# Nanobody changes at the surface of ribosomal protein bS6

The target is the bacterial small ribosomal subunit protein bS6.

Target sequence: MRNYEIMFIVRPTLGEDEVKKVVKDFSDIITKNGGKVTKEENMGQRELAYEIKDFKSGYYFVFEVEAKDNKAIKEFDRLALINNDIVRHLITKVEE

Starting nanobody, numbered sequentially along the chain: EVQLVESGGGLVQAGGSLRLSCVASGISIRNLYMAWYRQPPGNERDWVATILRRGTGYADSVKGRFTVSRDNAKNTLYLQMNSLEPEDTATYYCWDFGNNIWGQGTLVTVSS

Computed backbone of the complex, before any changes:
């Protein structure tokens, strides 16, 4: 069993319902691909370390993910890279 | 007041190692989301490594050579840098995502 923590940033121009949909969609990507989102953290709107795609802030979320393999995180990664609502994402692995 | 102070920078020859420290005060680093960034001379800050609650992630340029870790007892974030290259020359900063706080930086110079 592998453990990951995924941080992702949703563009700040979306309304609350739109942000919730983006978060739900990416949670579903994990579950549809054999992963489990064991915790979801909403960190709120925060400044970026530097301007990305003309944004200086975004809505930060962290998923804690448990999975038997890397299928779910690879699909998350692929879809996050092409989604215009995701400013940046980072997949980290928990080393035990 | 929350403060982050980096140390451990210096001059090192290529192939060498350094360990940077980032000491936090005014807040416990336990379970904080933190990162290392670096700013090469005349360039913008570049992401180096991140530690979330327990997970770690690295920029491709440092993967396998750098390791981020934390010591909760010392309230300190570390960056172990091995196999250093001249391209690693930069001022290194630690950053606390949750409070959007930067340290003042520590200079690392890698000579050929």
């Amino acid at each position: 069993m592998r453990n990951y923590e995924i941080m992702f940033i949703v563009r700040p121009t979306l309304g609350e319902d739109e942000v919730k949909k983006v978060v739900k969609d990416f949670s579903d990507i994990i579950t549809k691909n054999g992963g489990k989102v064991t915790k979801e953290e909403n960190m709120g709107q925060r400044e970026l370390a530097y301007e990305i795609k003309d944004f200086k802030s975004g809505y930060y979320f962290v998923f804690e993910v448990e999975a038997k393999d890397n299928k779910a995180i690879k699909e998350f990664d692929r879809l996050a890279l092409i989604n215009n609502d995701i400013v940046r994402h980072l997949i980290t692995k928990v080393e035990e | 007041e929350v403060q982050l102070v980096e140390s451990g920078g210096g001059l090192v020859q290529a192939g060498g190692s350094l360990r940077l420290s980032c000491v936090a005060s005014g807040i416990s680093i336990r379970n904080l989301y933190m990162a290392w960034y670096r700013q090469p001379p005349g360039n913008e800050r570049d992401w180096v490594a991140t530690i979330l609650r327990r997970g770690t992630g690295y920029a491709d340029s440092v993967k396998g050579r750098f390791t981020v870790s934390r010591d909760n007892a010392k309230n300190t974030l570390y960056l172990q840098m091995n196999s250093l290259e001249p391209e690693d020359t930069a001022t290194y900063y630690c950053w606390d995502f949750g409070n959007n706080i930067w340290g003042q930086g520590t200079l690392v110079t890698v000579s050929s």

All structures and binding effects described here are computed, not measured.

## Backbone contacts in CDR2 and CDR3

The first candidate is T56K/G98N. In CDR2, T56 makes a backbone-to-backbone hydrogen bond with target K93; in CDR3, the backbone of G98 bonds to target R46. The pair is predicted to strengthen binding and becomes the parent, the design on which further changes are made. Both bonds survive, and binder F97 gains contact with target M43 and R46. A better-seated CDR3 may explain the gain, but neither change can be credited alone.

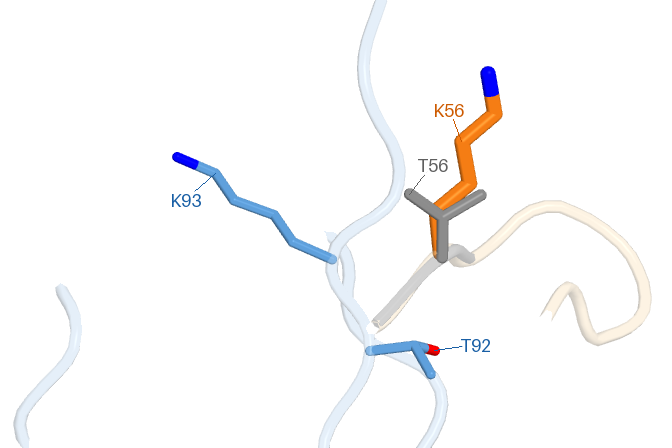
T56K beside target T92 and K93, with the old side chain in gray, the new one in orange and target residues in blue. In every panel, a dashed line is a polar contact in that particular model; the text counts only contacts that most of the models share.

## CDR2 around target E5

T50Y/G55W replaces a threonine resting against target L90 and a glycine whose backbone bonds to target E5. Binding is predicted to weaken sharply, and the parent stays. The candidate has no reliable docked structure, so its contacts are unknown. Either aromatic ring could crowd a loop lying close to the target's strands.

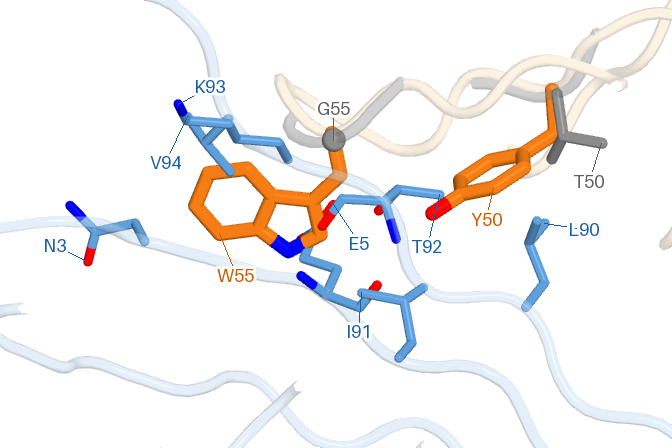
T50Y/G55W laid onto the parent's pose, near target E5, L90, T92 and V94.

G55V changes only the glycine that bonds to target E5. This is predicted to impair binding severely, leaving no dependable placement on the target. Glycine takes little room and allows backbone angles that branched valine disfavors; either property could be needed here.

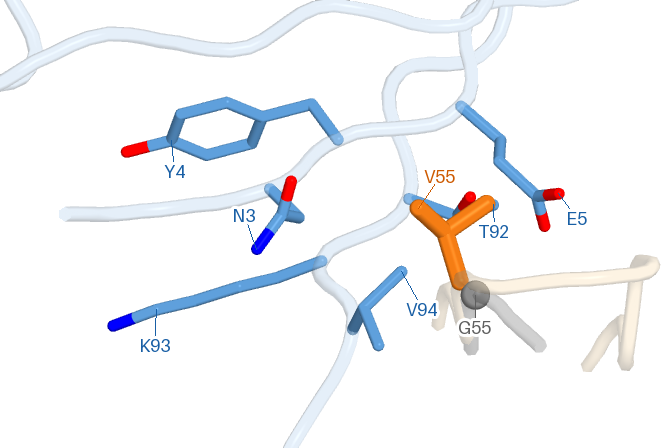
G55V laid onto the parent's pose, near target Y4, E5, K93 and V94.

Next door, R54V replaces an arginine that touches target V94 and bonds to target E5 through its backbone. The candidate is predicted to bind much more weakly. Valine keeps both interactions, and binder R53 even gains a salt bridge to E5, so the contacts do not explain the loss. Arginine's charge may suit the nearby target glutamates, or valine may strain the loop.

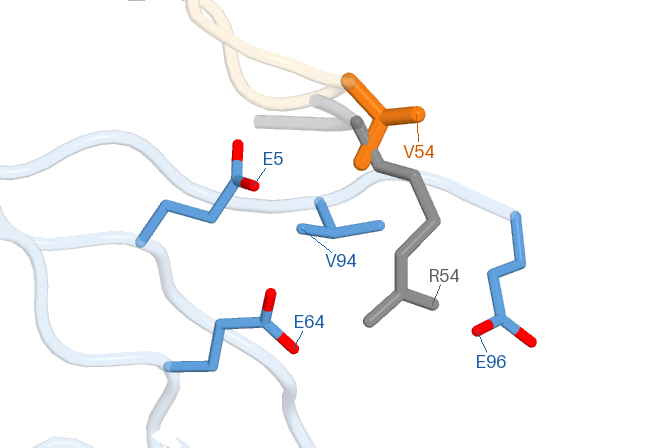
R54V with target E5, E64, V94 and E96.

L52R/R54P changes a leucine nestled against target E5, M7 and T92, along with the arginine contacting E5 and V94. The pair is predicted to weaken binding greatly, and no credible complex emerges. Arginine at 52 would bring charge into a partly nonpolar site, while proline at 54 lacks the backbone NH that could donate a bond to E5. Either could be responsible.

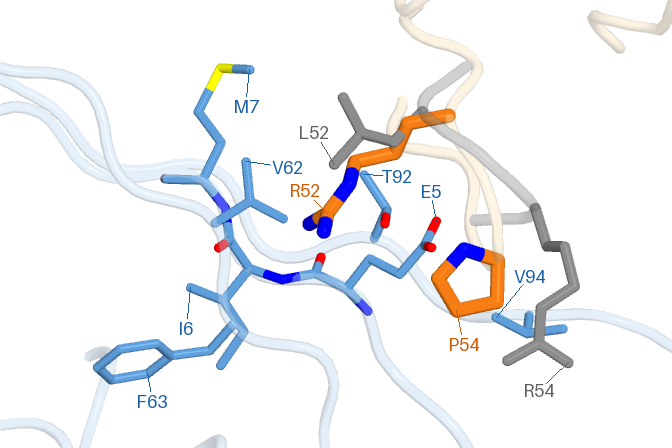
L52R/R54P laid onto the parent's pose, near target E5, M7, T92 and V94.

## The target's sheet face and its acidic edge

In G57N/F97Q, the CDR2 glycine only grazes target I91 and T92, whereas the CDR3 phenylalanine lies against target M7, M43, R46 and Y60. The changes are predicted to impair binding. N57 now contacts target L90 and T92 and bonds to the backbone of I91. Q97, however, retains only M7 and Y60, and binder Y33 loses its contact with M7. Reduced nonpolar packing plausibly outweighs the new bond, though losing glycine at 57 could also carry a cost.

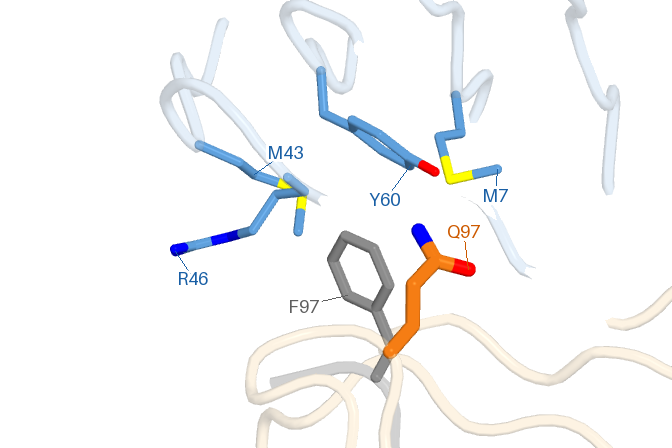
F97Q among target M7, M43, R46 and Y60.

R53H replaces an arginine that forms salt bridges with target E41 and E64, sits near the like charge of target K39, and bonds to target E5 through its backbone. Predicted binding is essentially unchanged, and the parent is kept. Histidine retains only the backbone bond. The salt bridges may be worth little once the cost of shedding water and the repulsion from K39 are included.

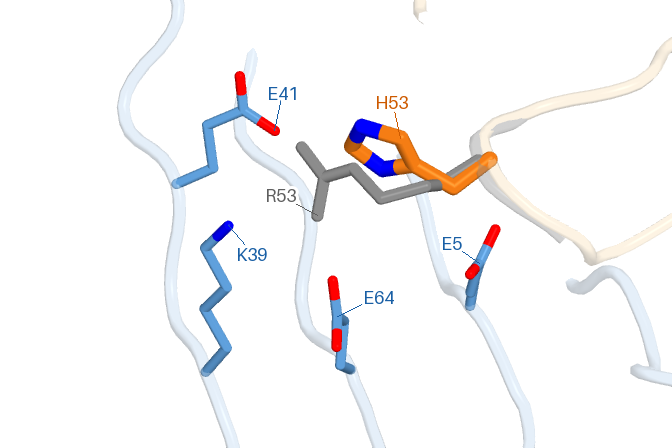
R53H with target E5, K39, E41 and E64.

K56E/G57S changes the lysine whose backbone pairs with target K93 and the glycine skimming target I91 and T92. This candidate is predicted to bind far more weakly, and its position on the target is uncertain. A negative charge may be unwelcome beside an acidic stretch of the target, or serine may disturb the loop. The pair cannot separate these explanations.

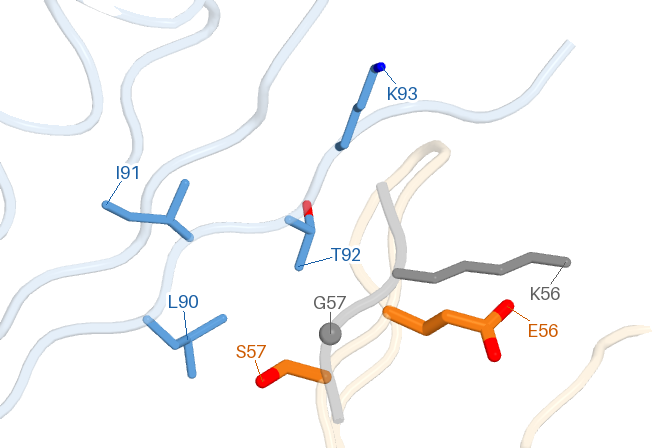
K56E/G57S beside target L90, I91, T92 and K93.

R54I/G55S alters two residues whose backbones bond to target E5, with R54 also touching V94. A large loss of binding is predicted, with no trustworthy docking arrangement. Isoleucine is branched and uncharged like the valine tried at 54, and serine removes the glycine at 55, so both changes resemble ones already disfavored alone.

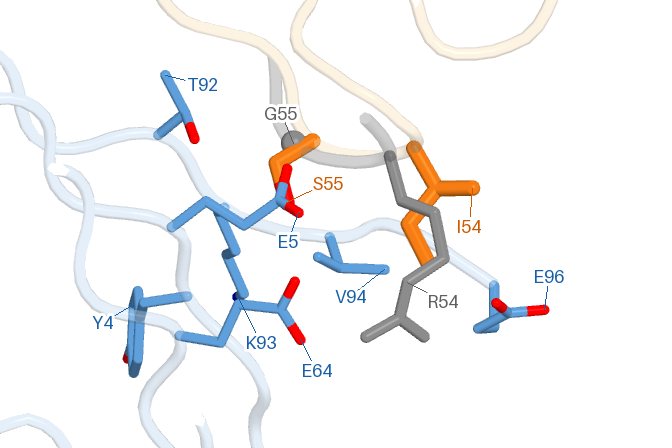
R54I/G55S laid onto the parent's pose, near target E5, E64, V94 and E96.

R53K/R54K keeps both positive charges. The parent's arginines bond through their backbones to target E5; R53 also bridges to E41 and E64, and R54 touches V94. The swap is predicted to weaken binding. K53 loses the E41 bridge but keeps E64 and remains near K39, while K54 preserves the arginine's contacts. Since histidine gives up both bridges without apparent cost, position 54 may prefer arginine specifically, although this pair does not isolate it.

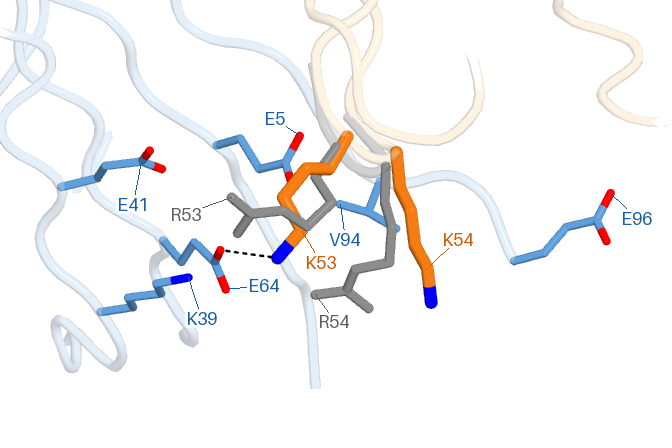
R53K/R54K with target E5, K39, E41, E64, V94 and E96.

## Contacts across the three loops

G55V/N100S changes the glycine bonded to target E5 and a CDR3 asparagine that only brushes target E47. Together they are predicted to impair binding heavily, and the complex cannot be modelled with confidence. G55V does this alone, so the result says little about serine at 100.

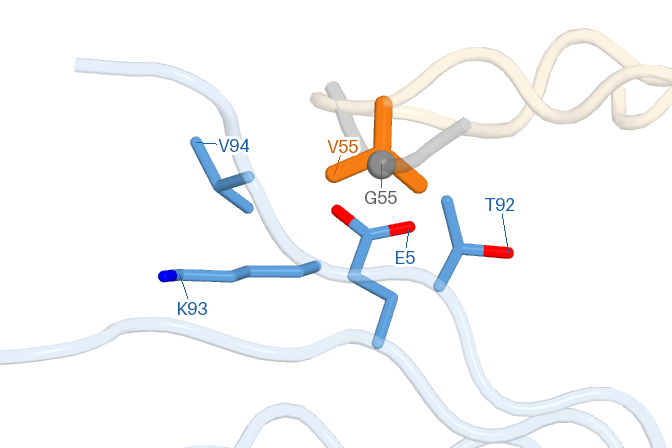
G55V with target E5, T92, K93 and V94.

L52A shortens the leucine that sits against target E5, M7 and T92. Much weaker binding is predicted, without a reliable bound structure. Alanine probably leaves a gap between those residues. Taken with the earlier arginine variant, this suggests that the site needs nonpolar bulk.

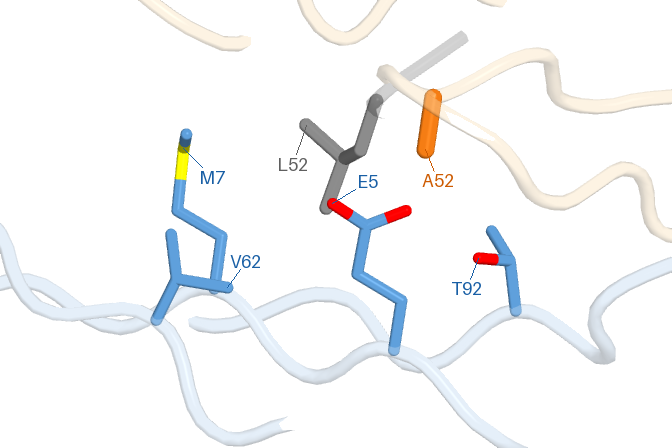
L52A facing target E5, M7, V62 and T92.

Y33H/K56N involves the CDR1 tyrosine, which contacts target M7, M43 and V62 and hydrogen-bonds to E41, and the lysine paired with the backbone of target K93. The candidate is predicted to bind far more weakly. H33 keeps the tyrosine's partners except M7, while N56 loses the backbone bond and only skims T92 and K93. CDR3 contacts also shift: W95 trades target A49 for Y60, N98 reaches M43, and F97 loses R46. The smaller ring and the lost backbone pairing are both plausible causes.

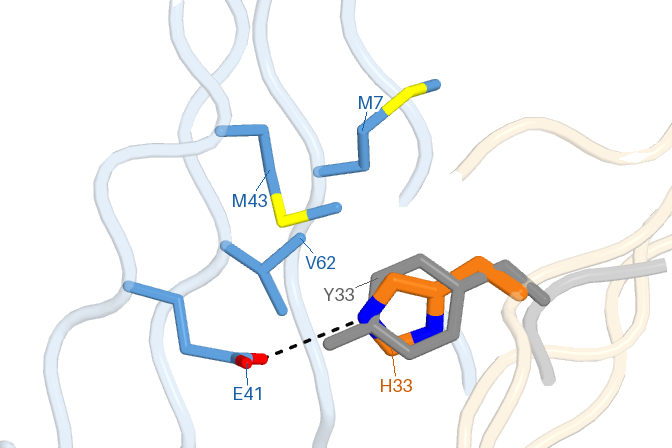
Y33H with target M7, E41, M43 and V62.

T50S/G55S replaces the threonine against target L90 and the glycine bonded to target E5. These changes are predicted to weaken binding drastically, and no convincing complex is obtained. Serine at 50 lacks a methyl group that may help cover L90. However, every candidate so far without G55 has fared similarly, so the role of T50 remains unresolved.

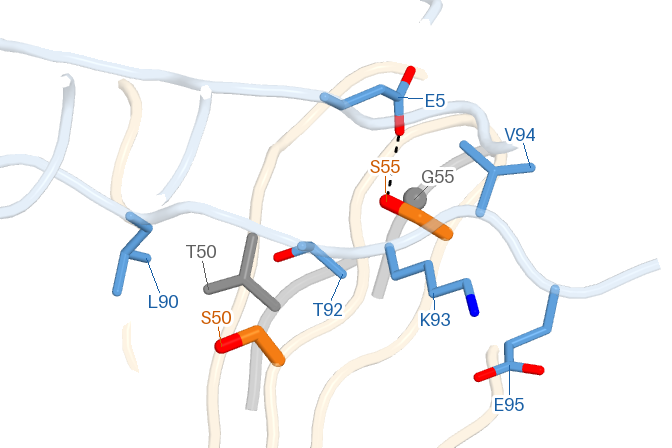
T50S/G55S with target E5, L90, T92 and V94.

## CDR3 near target E47, and the CDR2 turn

N100M replaces the asparagine that makes only glancing contact with target E47. It is predicted to improve binding and becomes the parent. Methionine lies along target R46 and E47, and binder Y33 gains packing against target E41, although F97 loses M43 and R46. The flexible nonpolar side chain may be covering the hydrocarbon portions of the two charged residues.

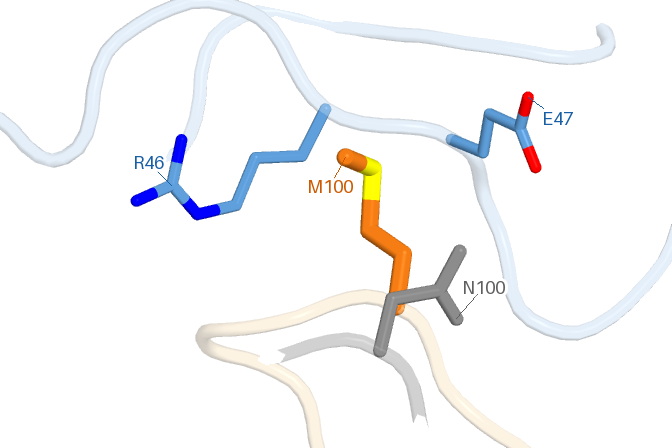
N100M beside target R46 and E47.

R53N/M100G removes that methionine from target R46 and E47, and replaces the arginine that bridges to E41 and E64, lies near K39 and bonds to E5. The candidate is predicted to bind more tightly and becomes the parent. N53 keeps only the backbone bond to E5, G100 makes scant contact with E47, and binder F97 gains target L90. The contacts do not readily explain the improvement. Relief of repulsion from K39 or a more adaptable CDR3 could contribute, but neither change is isolated. Methionine's packing at 100 is evidently dispensable in this combination.

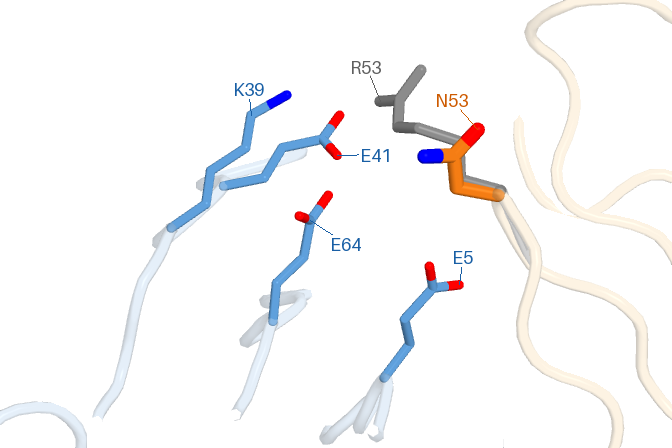
R53N with target E5, K39, E41 and E64.

G55L again replaces the glycine whose backbone bonds to target E5, now alongside N53. It is predicted to impair binding severely, with no dependable docked structure, and the parent stays. Leucine behaves like valine, supporting the inference that this position needs glycine's small size or backbone freedom.

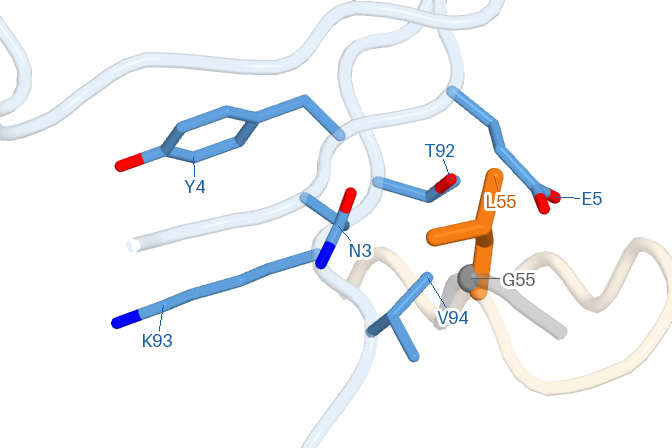
G55L laid onto the parent's pose, near target Y4, E5, K93 and V94.

## What bS6 wants from a binder

The best design carries R53N/T56K/G98N/N100G relative to the start. It is predicted to bind much more tightly than the starting nanobody, and its interface is modelled with confidence.

Final sequence: EVQLVESGGGLVQAGGSLRLSCVASGISIRNLYMAWYRQPPGNERDWVATILNRGKGYADSVKGRFTVSRDNAKNTLYLQMNSLEPEDTATYYCWDFNNGIWGQGTLVTVSS

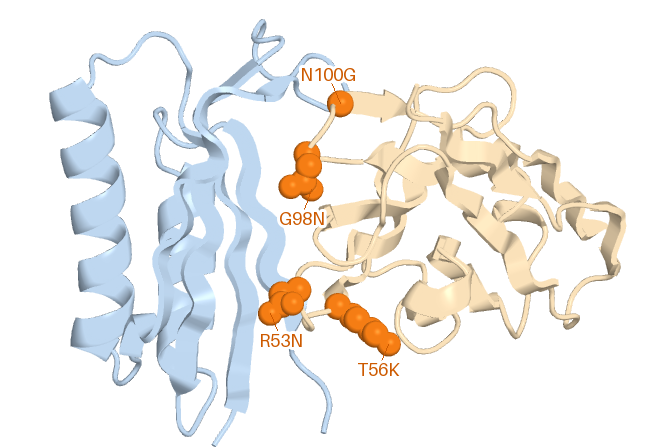
The whole final complex, with the target in pale blue, the binder in pale orange and side chains that differ from the start as orange spheres.

The predictions favor a CDR2 whose backbone fits the target closely, with binder positions 53 to 55 bonding to target E5 and position 56 pairing with target K93. Glycine is strongly preferred at 55, arginine at 54 despite its modest contacts, and leucine at 52 against target E5, M7 and T92.

They also favor aromatic cover for the target's nonpolar face: binder Y33 over M7, M43 and V62, with a hydrogen bond to E41, and binder F97 over M7, Y60 and L90. That evidence comes from paired changes, as does the support for binder T50, K56, G57 and N98, whose backbone bonds to target R46. Binder Y37, W95 and W102 gather around target A49, and W47 contacts target L90, but their importance is untested.

Binder positions 53 and 100 appear more adaptable. Position 53 needs no salt bridge, and the best combination has asparagine there and glycine at 100. The predictions argue most clearly against adding a side chain at 55, shrinking L52, or putting a branched nonpolar residue at 54.